Designing a Minibinder Against an Actinomycete TfoX/Sxy Family Protein

The target is a TfoX/Sxy family protein from Actinomycetes, and the sequence used here may be one domain of a longer chain. Every structure below, and every effect on binding, is a reasonable guess from a prediction model; nothing was measured.

Target sequence: MGDDTADRIRAMLPVPWREKAMFGGLSFMVDDKMLLNVRRGGDLLVRVDPERSEKLVAEHGVAVAEMGAGRSMGPSWLTVPAEQFAGDEQLRVWLDEALAFNRQAVAHPRRRR

The site combines strands and loops. Its strands contribute Lys20, Ala21, Met22, Met34, Arg39, Arg47 and Trp77, and its loops contribute Phe23, Gly24, Arg40 and the stretch from Glu66 to Pro75, which includes Met67, Arg71 and Met73. The surface is therefore greasy in places, with many positive charges around the greasy patches.

The binder is a 70-residue helical minibinder. In the starting model, helix 1 laid Phe13, Val14, Ile18 and Tyr21 along the site, while its Glu15, Asp22 and Glu25 paired with target lysine and arginine. Helix 3 added Asp42, Asp43 and Arg45.

Starting binder sequence: QNLFALAESPEEFVELRIEGYDIVEKHGVDPYGEEFKAAETDDERDALLNKKLLQYEDEFIRAREARLAQ

A model of the two together, with the target as the first chain:
Amino acid sequence: MGDDTADRIRAMLPVPWREKAMFGGLSFMVDDKMLLNVRRGGDLLVRVDPERSEKLVAEHGVAVAEMGAGRSMGPSWLTVPAEQFAGDEQLRVWLDEALAFNRQAVAHPRRRR
Amino acid sequence: QNLFALAESPEEFVELRIEGYDIVEKHGVDPYGEEFKAAETDDERDALLNKKLLQYEDEFIRAREARLAQ
């Protein structure tokens, strides 16, 4: 059940967001970019700085996400099992990683306007 | 035809699926609806999304072109 996880994220996010159904779960969108997705099974799909990916994988024992037929989503996309965000301080670590990368994309604006 | 085969990298594959969800939702398809909930795997869900998205192929391709031009 992912409802508790979504409520925790709603309480902790320090910026405006939108929620969208995607990937069989609930995506939190910040600045029109996916921040993370709460998967139906309770894991998070988290978008992180690809240059930090190997360190985060090694440090937390998480993995680069795959979607369909073992297809990698690339180094920015990590699957974070529930035990790696069981405490709010742990969840904040993942929110901070995702927000930091989300801000970098805005800081290099190649946006259509 | 598989519109997501246009992706040239794993990162683009993710972006194209996000774009696909945005487009079908704009046209009244409910990604929280019973048809999408019945898909049990990521592959089945992606195939369903592609099926819905084919009606809006030109819009999808133009959205991809606009993003790549950024």

In each trial, replacements were made in the best design so far, called the reference. A changed design became the new reference only if it was predicted to be better.

1. The first trial combined E11R/D42Y/Q70H. Glu11, on helix 1, lightly touched the target's Met73, Gly74 and Pro75. Asp42, on helix 3, formed a salt bridge with the target's Arg39 and lay against Met67, and Gln70, at the chain's end, grazed Arg112. The modelled interface deteriorated severely, and the reference stayed as it was. The model no longer placed the binder with any confidence, so there are no new contacts to read. One likely factor is that tyrosine has no negative charge to offer Arg39.

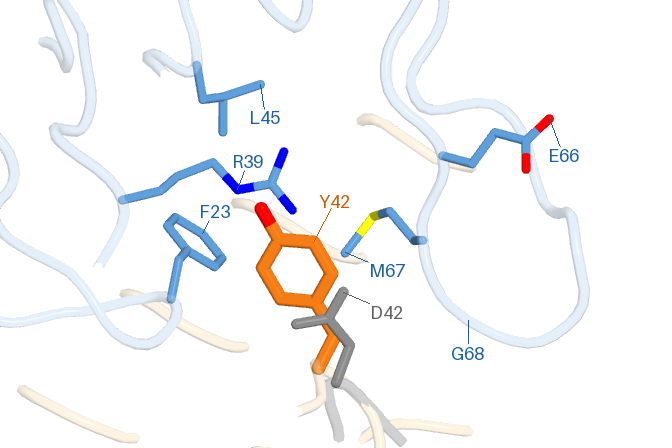
Close-up of D42Y, with the old side chain gray, the new one orange and the target's Phe23, Arg39, Leu45, Glu66, Met67 and Gly68 blue. Each close-up shows one of several predicted models, with close polar atoms joined by dashes; the text counts only contacts that most of the models share.

2. Next came R17E/Y32G. Arg17, on helix 1, lay against the target's Phe23 and Met67, and Tyr32, in a loop, rested on Ala21 and Leu26. Together the replacements were expected to enhance affinity greatly, and this design became the reference. Glu17 kept its contact with Phe23 and formed a salt bridge with the target's Arg71, while Gly32 only grazed Ala21. Turning a positive side chain negative beside an arginine probably helped, though the two replacements were not tested apart.

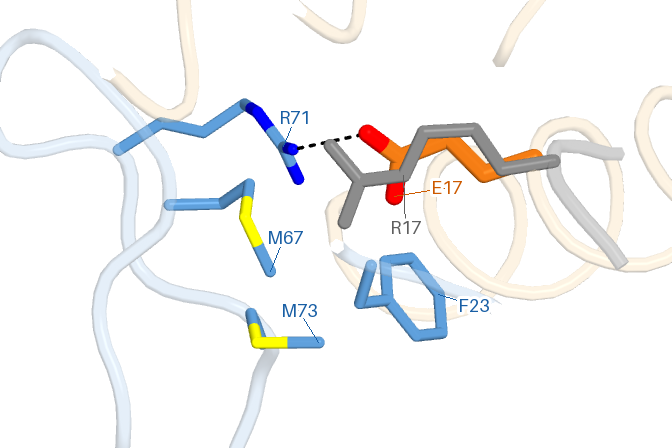
Close-up of R17E, with the target's Phe23, Met67, Arg71 and Met73 drawn.

3. The third trial was D22N/P31Y/D43T. Asp22, on helix 1, held a salt bridge with the target's Lys20. Pro31, in a loop, sat on Ala21, and Asp43, on helix 3, lay against Gly68 with a hydrogen bond to the backbone of Ala69. The replacements were expected to reduce affinity sharply, and the reference was kept. The binder settled in a different pose, where Asn22 and Thr43 had no lasting contact and Tyr31 just reached the target's Phe23 and Arg40. Asparagine and threonine are uncharged, so the loss of two acids facing a positive surface may have loosened the original placement.

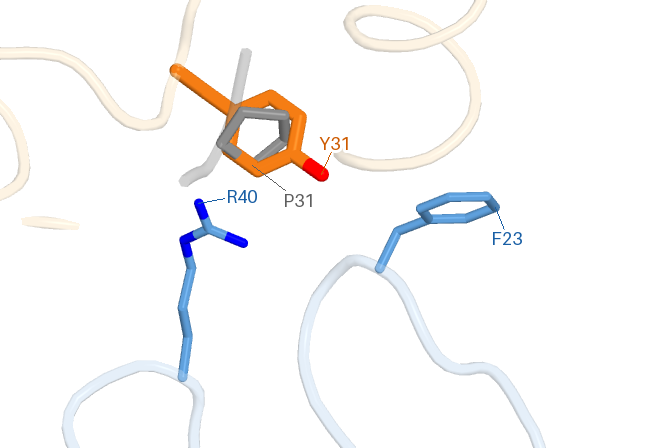
Close-up of P31Y, with the old binder laid onto the new pose and the target's Phe23 and Arg40 drawn.

4. F13R/E17R/I18L changed three positions on helix 1. Phe13 lay on the target's Arg71, Glu17 paired with that same arginine and touched Phe23, and Ile18 nestled among Met22, Phe23 and Met34. The modelled interface collapsed, and the reference did not change. No trustworthy placement remained. Two new arginines close to the target's Arg71 would be expected to repel it, which may explain much of the loss, but the part played by Leu18 cannot be separated.

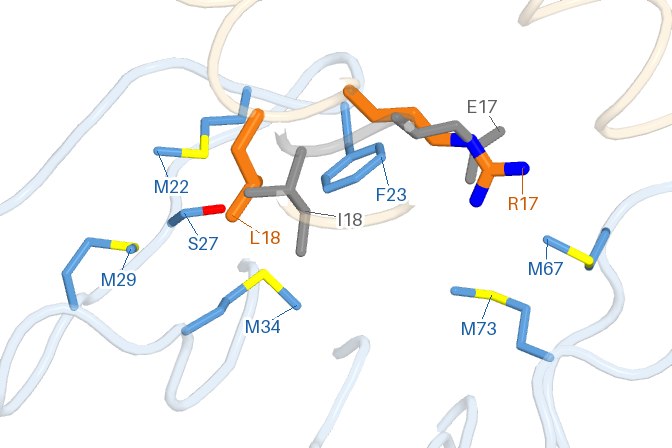
Close-up of I18L and E17R, with the target's Met22, Phe23, Ser27, Met29, Met34, Met67 and Met73 drawn.

5. The fifth trial was E17L/D46I/E57P. Glu17 and Asp46, the latter on helix 3, each formed a salt bridge with the target's Arg71, and Glu17 also touched Phe23. Glu57, on helix 4, had no lasting contact with the target. The modelled interface clearly improved, and this design became the reference. Leu17 stayed on Phe23 and Ile46 settled on Met67, at the cost of both salt bridges and of Ile18's contact with Phe23. Greasy side chains suit phenylalanine and methionine, which may outweigh the lost charge pairs; what Pro57 contributed is unknown.

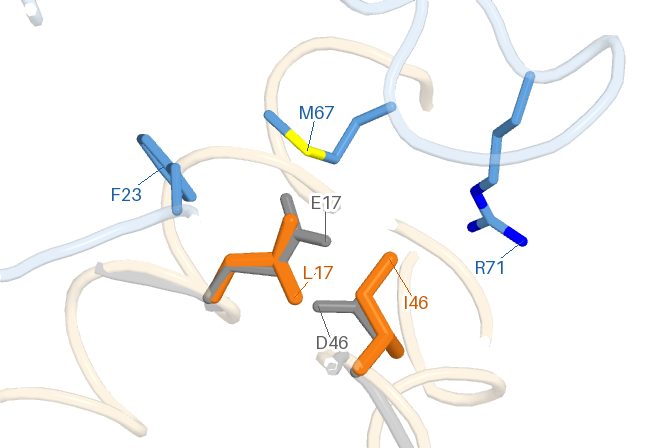
Close-up of E17L and D46I, with the target's Phe23, Met67 and Arg71 drawn.

6. G20A/E40K followed. Neither Gly20, on helix 1, nor Glu40, in a loop, had a lasting contact with the target. Predicted binding was essentially unchanged, and the reference was retained. Ala20 still touched nothing, while Lys40 came near the target's Arg40, a like charge. That the result hardly moved fits two positions at the margin of the interface.

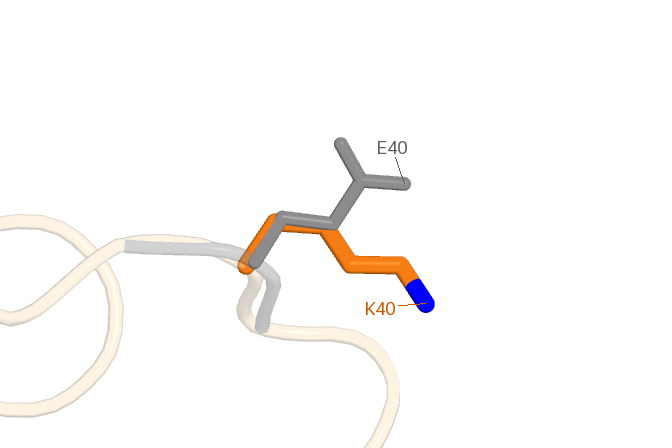
Close-up of E40K, where no target residue is close enough to be drawn.

7. This trial made F13R/K37R/R45F. Phe13 now lay on both Met67 and Arg71 of the target. Lys37, on helix 2, made a hydrogen bond to the target's Arg40 through its own backbone, and Arg45, on helix 3, lay over Phe23 and Gly24 despite sitting near Arg39 and Arg40. The modelled interface deteriorated, so the reference stood. Arg13 bonded to the backbone of Met67 but also sat beside Arg71, and Arg37 had only slight contact with Arg40. Phe45 kept Phe23 and Gly24 and added Arg40, so its contacts do not account for the loss; the like charges at position 13 are a likelier cause.

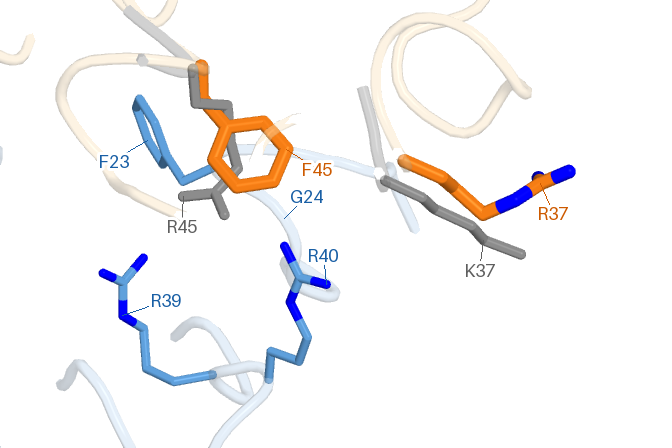
Close-up of R45F and K37R, with the target's Phe23, Gly24, Arg39 and Arg40 drawn.

8. The eighth trial was E15D/D42S/R45E. Glu15, on helix 1, paired with the target's Arg47, Asp42 with Arg39, and Arg45 covered Phe23 and Gly24. The replacements were expected to reduce affinity heavily, and the reference was kept. Asp15 only skimmed Arg47, Ser42 held on to Met67 alone, and Glu45 bonded to the backbone of Gly24. Ile18 regained Phe23, but Lys37 lost its backbone bond to Arg40. Serine has no charge with which to hold Arg39, which may be part of the reason.

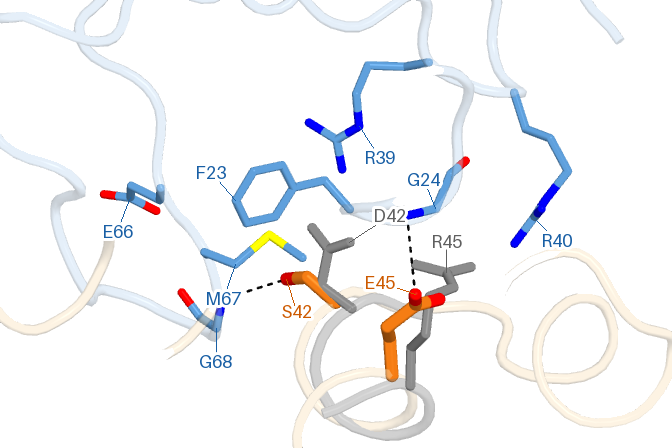
Close-up of R45E and D42S, with the target's Phe23, Gly24, Arg39, Arg40, Glu66, Met67 and Gly68 drawn.

9. A39R/D42E came next. Ala39, in the loop before helix 3, made a backbone hydrogen bond to the target's Arg40, and Asp42 was paired with Arg39 and resting on Met67. The modelled interface deteriorated, and the reference remained. Glu42 kept both of its predecessor's contacts, and Ile18 even regained Phe23. Arg39 of the binder, however, had only a fleeting contact with the target's Arg40. Losing that bond and bringing in a large positive side chain there is the more plausible cause.

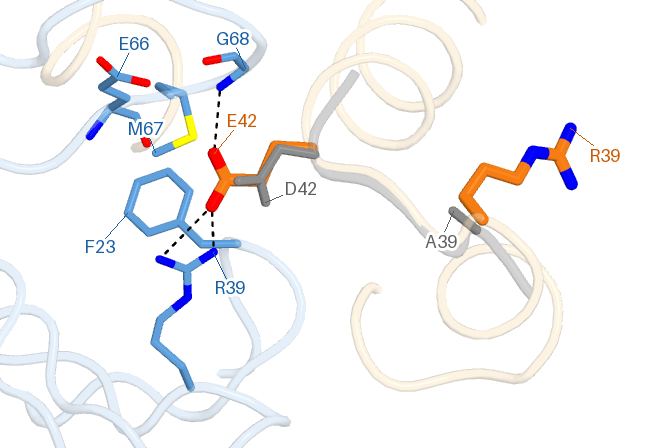
Close-up of D42E and A39R, with the target's Phe23, Arg39, Glu66, Met67 and Gly68 drawn.

10. The tenth trial was E15D/R45K/I46F. Glu15 paired with the target's Arg47, Arg45 covered Phe23 and Gly24, and Ile46 lay on Met67. Predicted affinity fell steeply, and the reference was unchanged. Asp15 kept the salt bridge and also touched His108, and Phe46 stayed on Met67. Lys45 retained Gly24 but not Phe23, and Lys37 lost its backbone bond to Arg40. Those two losses may matter, though they seem modest beside so large a drop.

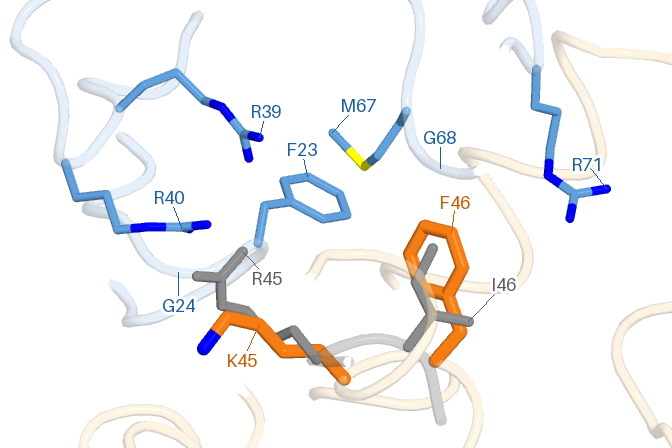
Close-up of R45K and I46F, with the target's Phe23, Gly24, Arg39, Arg40, Met67, Gly68 and Arg71 drawn.

11. A7E/F13W/F36Q was tried next. Ala7, in a loop, grazed the target's Arg71, Phe13 lay on Met67 and Arg71, and Phe36, on helix 2, had no lasting contact. The modelled interface was far poorer, and the reference held. Trp13 touched the same two residues as before, Glu7 touched nothing lasting, and Gln36 just met Gly24. Ile46, though unaltered, came away from Met67. The larger tryptophan may have crowded it out, but replacing greasy Phe36 with a polar residue could also have done harm.

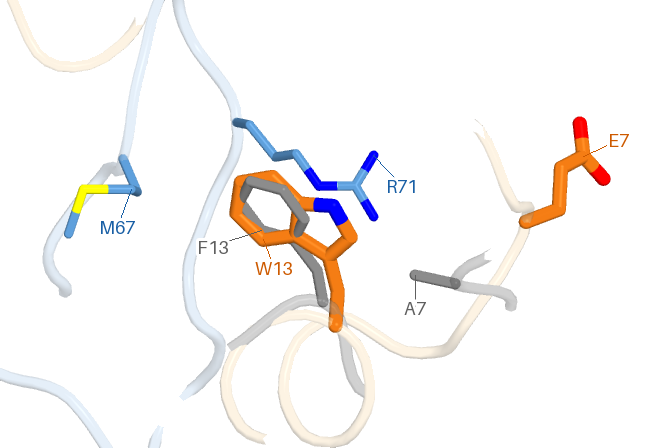
Close-up of F13W and A7E, with the target's Met67 and Arg71 drawn.

12. F13E/Y21M again altered helix 1. Phe13 sat on the target's Met67 and Arg71, while Tyr21 covered Met22 and Phe23 and hydrogen-bonded to the backbone of Phe23. The pair was expected to reduce affinity severely, leaving the reference in place. Glu13 gained a salt bridge with Arg71 but gave up Met67. Met21 still covered Met22 and Phe23 without the hydrogen bond, and Pro31 lost Ala21. A charged side chain is a poor partner for methionine, and methionine cannot replace tyrosine's polar group; either could have contributed.

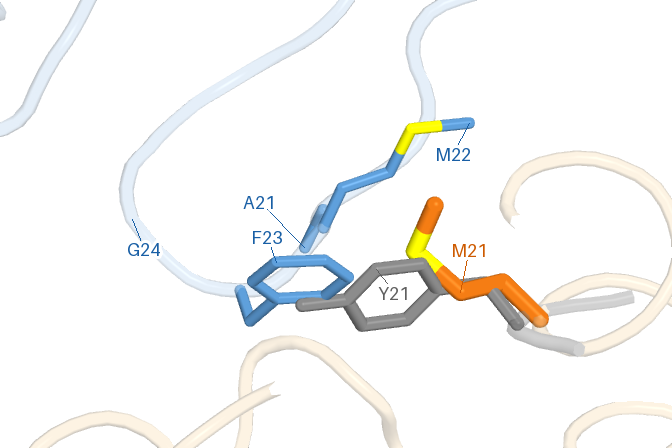
Close-up of Y21M, with the target's Ala21, Met22, Phe23 and Gly24 drawn.

13. E15Q/E40K was the next trial. Glu15 held its salt bridge with the target's Arg47, and Glu40 had no lasting contact. The modelled interface was practically level with the reference, which was kept. Neither Gln15 nor Lys40 made a steady contact. The pairing with Arg47 therefore appears to add little in this model, perhaps because other contacts hold the binder in place.

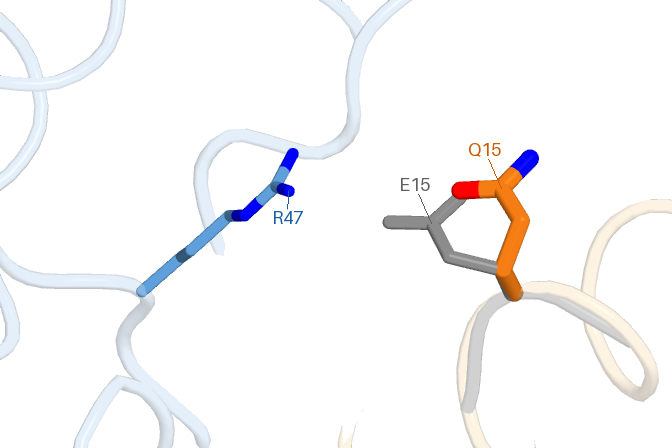
Close-up of E15Q, with the target's Arg47 drawn.

14. In L17I/E25I/I46L, Leu17 lay on the target's Phe23, Glu25 formed a salt bridge with Lys20, and Ile46 rested on Met67. Predicted affinity was much the same, so the reference was not replaced. Ile17 and Leu46 kept the old contacts, Ile18 regained Phe23, and Ile25 merely brushed Ala21. Leucine and isoleucine are similar in size and greasiness, which fits the small effect; the salt bridge from Glu25 seems dispensable, perhaps because Asp22 also pairs with Lys20.

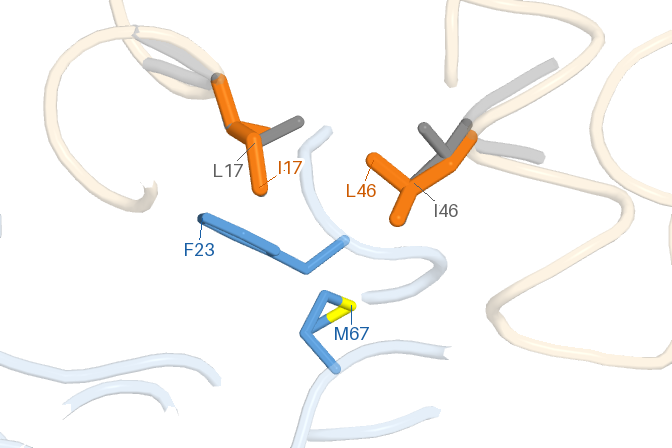
Close-up of L17I and I46L, with the target's Phe23 and Met67 drawn.

15. A39P/R45P placed two prolines. Ala39 made its backbone hydrogen bond to the target's Arg40, and Arg45 covered Phe23 and Gly24. The modelled interface deteriorated drastically, and the reference stayed. Neither proline kept a steady contact, and Lys37 lost its own backbone bond to Arg40. Proline tends to disrupt helices, so Pro45, within helix 3, may have disturbed more than its own contacts.

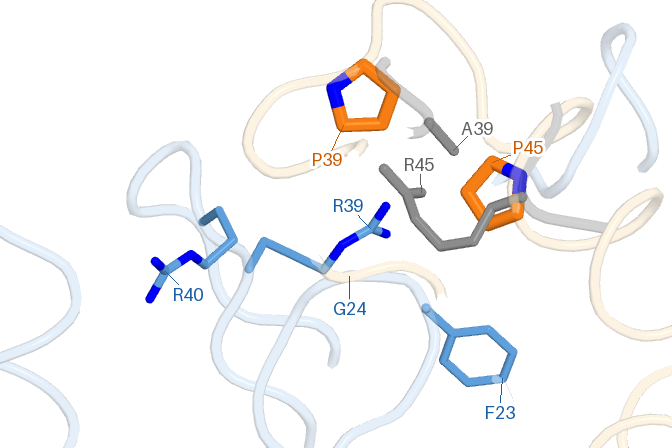
Close-up of R45P and A39P, with the target's Phe23, Gly24, Arg39 and Arg40 drawn.

16. The last trial was I18L/D42K. Ile18 lay on the target's Met22, and Asp42 held Arg39 and Met67. The replacements were expected to reduce affinity greatly, so the reference carried through. Leu18 touched both Met22 and Phe23. Lys42 stayed on Met67 and bonded to the backbone of Glu66, but now faced Arg39 with a like charge. Exchanging attraction for repulsion there is the likeliest reason.

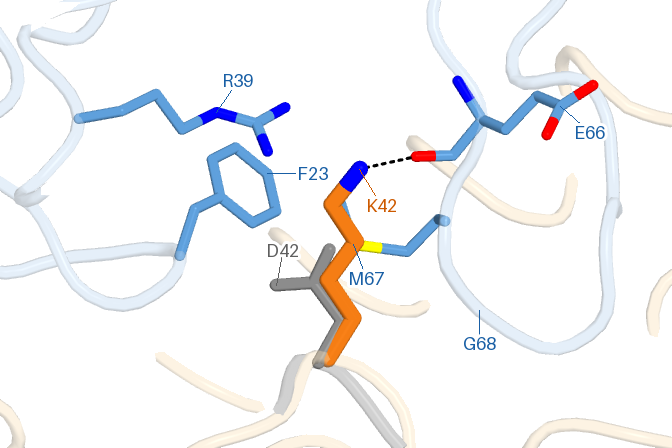
Close-up of D42K, with the target's Phe23, Arg39, Glu66, Met67 and Gly68 drawn.

The overall best was thus the design from the fifth trial, which differs from the start by R17L/Y32G/D46I/E57P and is predicted to bind far better.

Final binder sequence: QNLFALAESPEEFVELLIEGYDIVEKHGVDPGGEEFKAAETDDERIALLNKKLLQYPDEFIRAREARLAQ

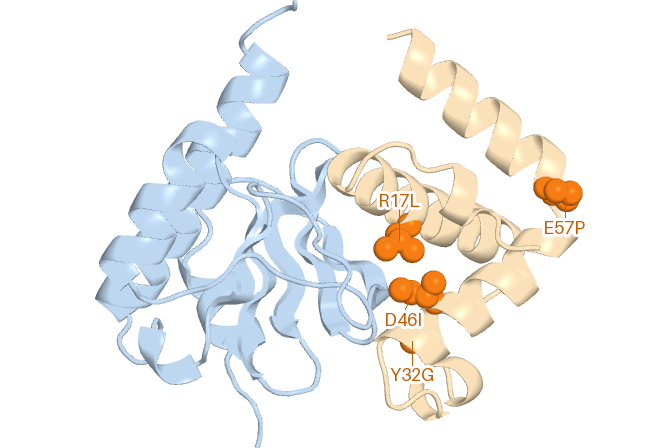
The whole final complex, with the target pale blue, the binder pale orange and the side chains that differ from the start shown as orange spheres.

What does this target want from a binder? The predictions favor a greasy core framed by well-placed acids. At position 17, facing Phe23, leucine or isoleucine looks suitable, and arginine looks poor. At position 46, facing Met67, isoleucine and leucine appear interchangeable, while phenylalanine appeared only in a failing combination. Position 13, between Met67 and Arg71, favors phenylalanine: arginine, tryptophan and glutamate all came with losses, though always beside other replacements. Ile18 and Tyr21, on Met22 and Phe23, are also best kept, with the same caution.

Among the charges, Asp42 stands out. Tyrosine, serine, glutamate and lysine all came with losses there, even though glutamate kept the contacts with Arg39 and Met67. Asp22 and Asp43 probably deserve keeping too, but they were changed only together and alongside Pro31. Glu15 and Glu25 look more open to change, since glutamine and isoleucine, respectively, cost little.

Arg45 is a useful exception to simple charge matching. It sits near two target arginines, yet phenylalanine, glutamate, lysine and proline all accompanied losses, perhaps because its contact with Phe23 and Gly24 matters. Alanine is favored at position 39, where arginine and proline both forfeited the backbone bond to Arg40. The main things to avoid are new positive charges near Arg39 or Arg71 and proline within helix 3. Most replacements were tested in groups, so these preferences are best treated as starting points for single-replacement tests.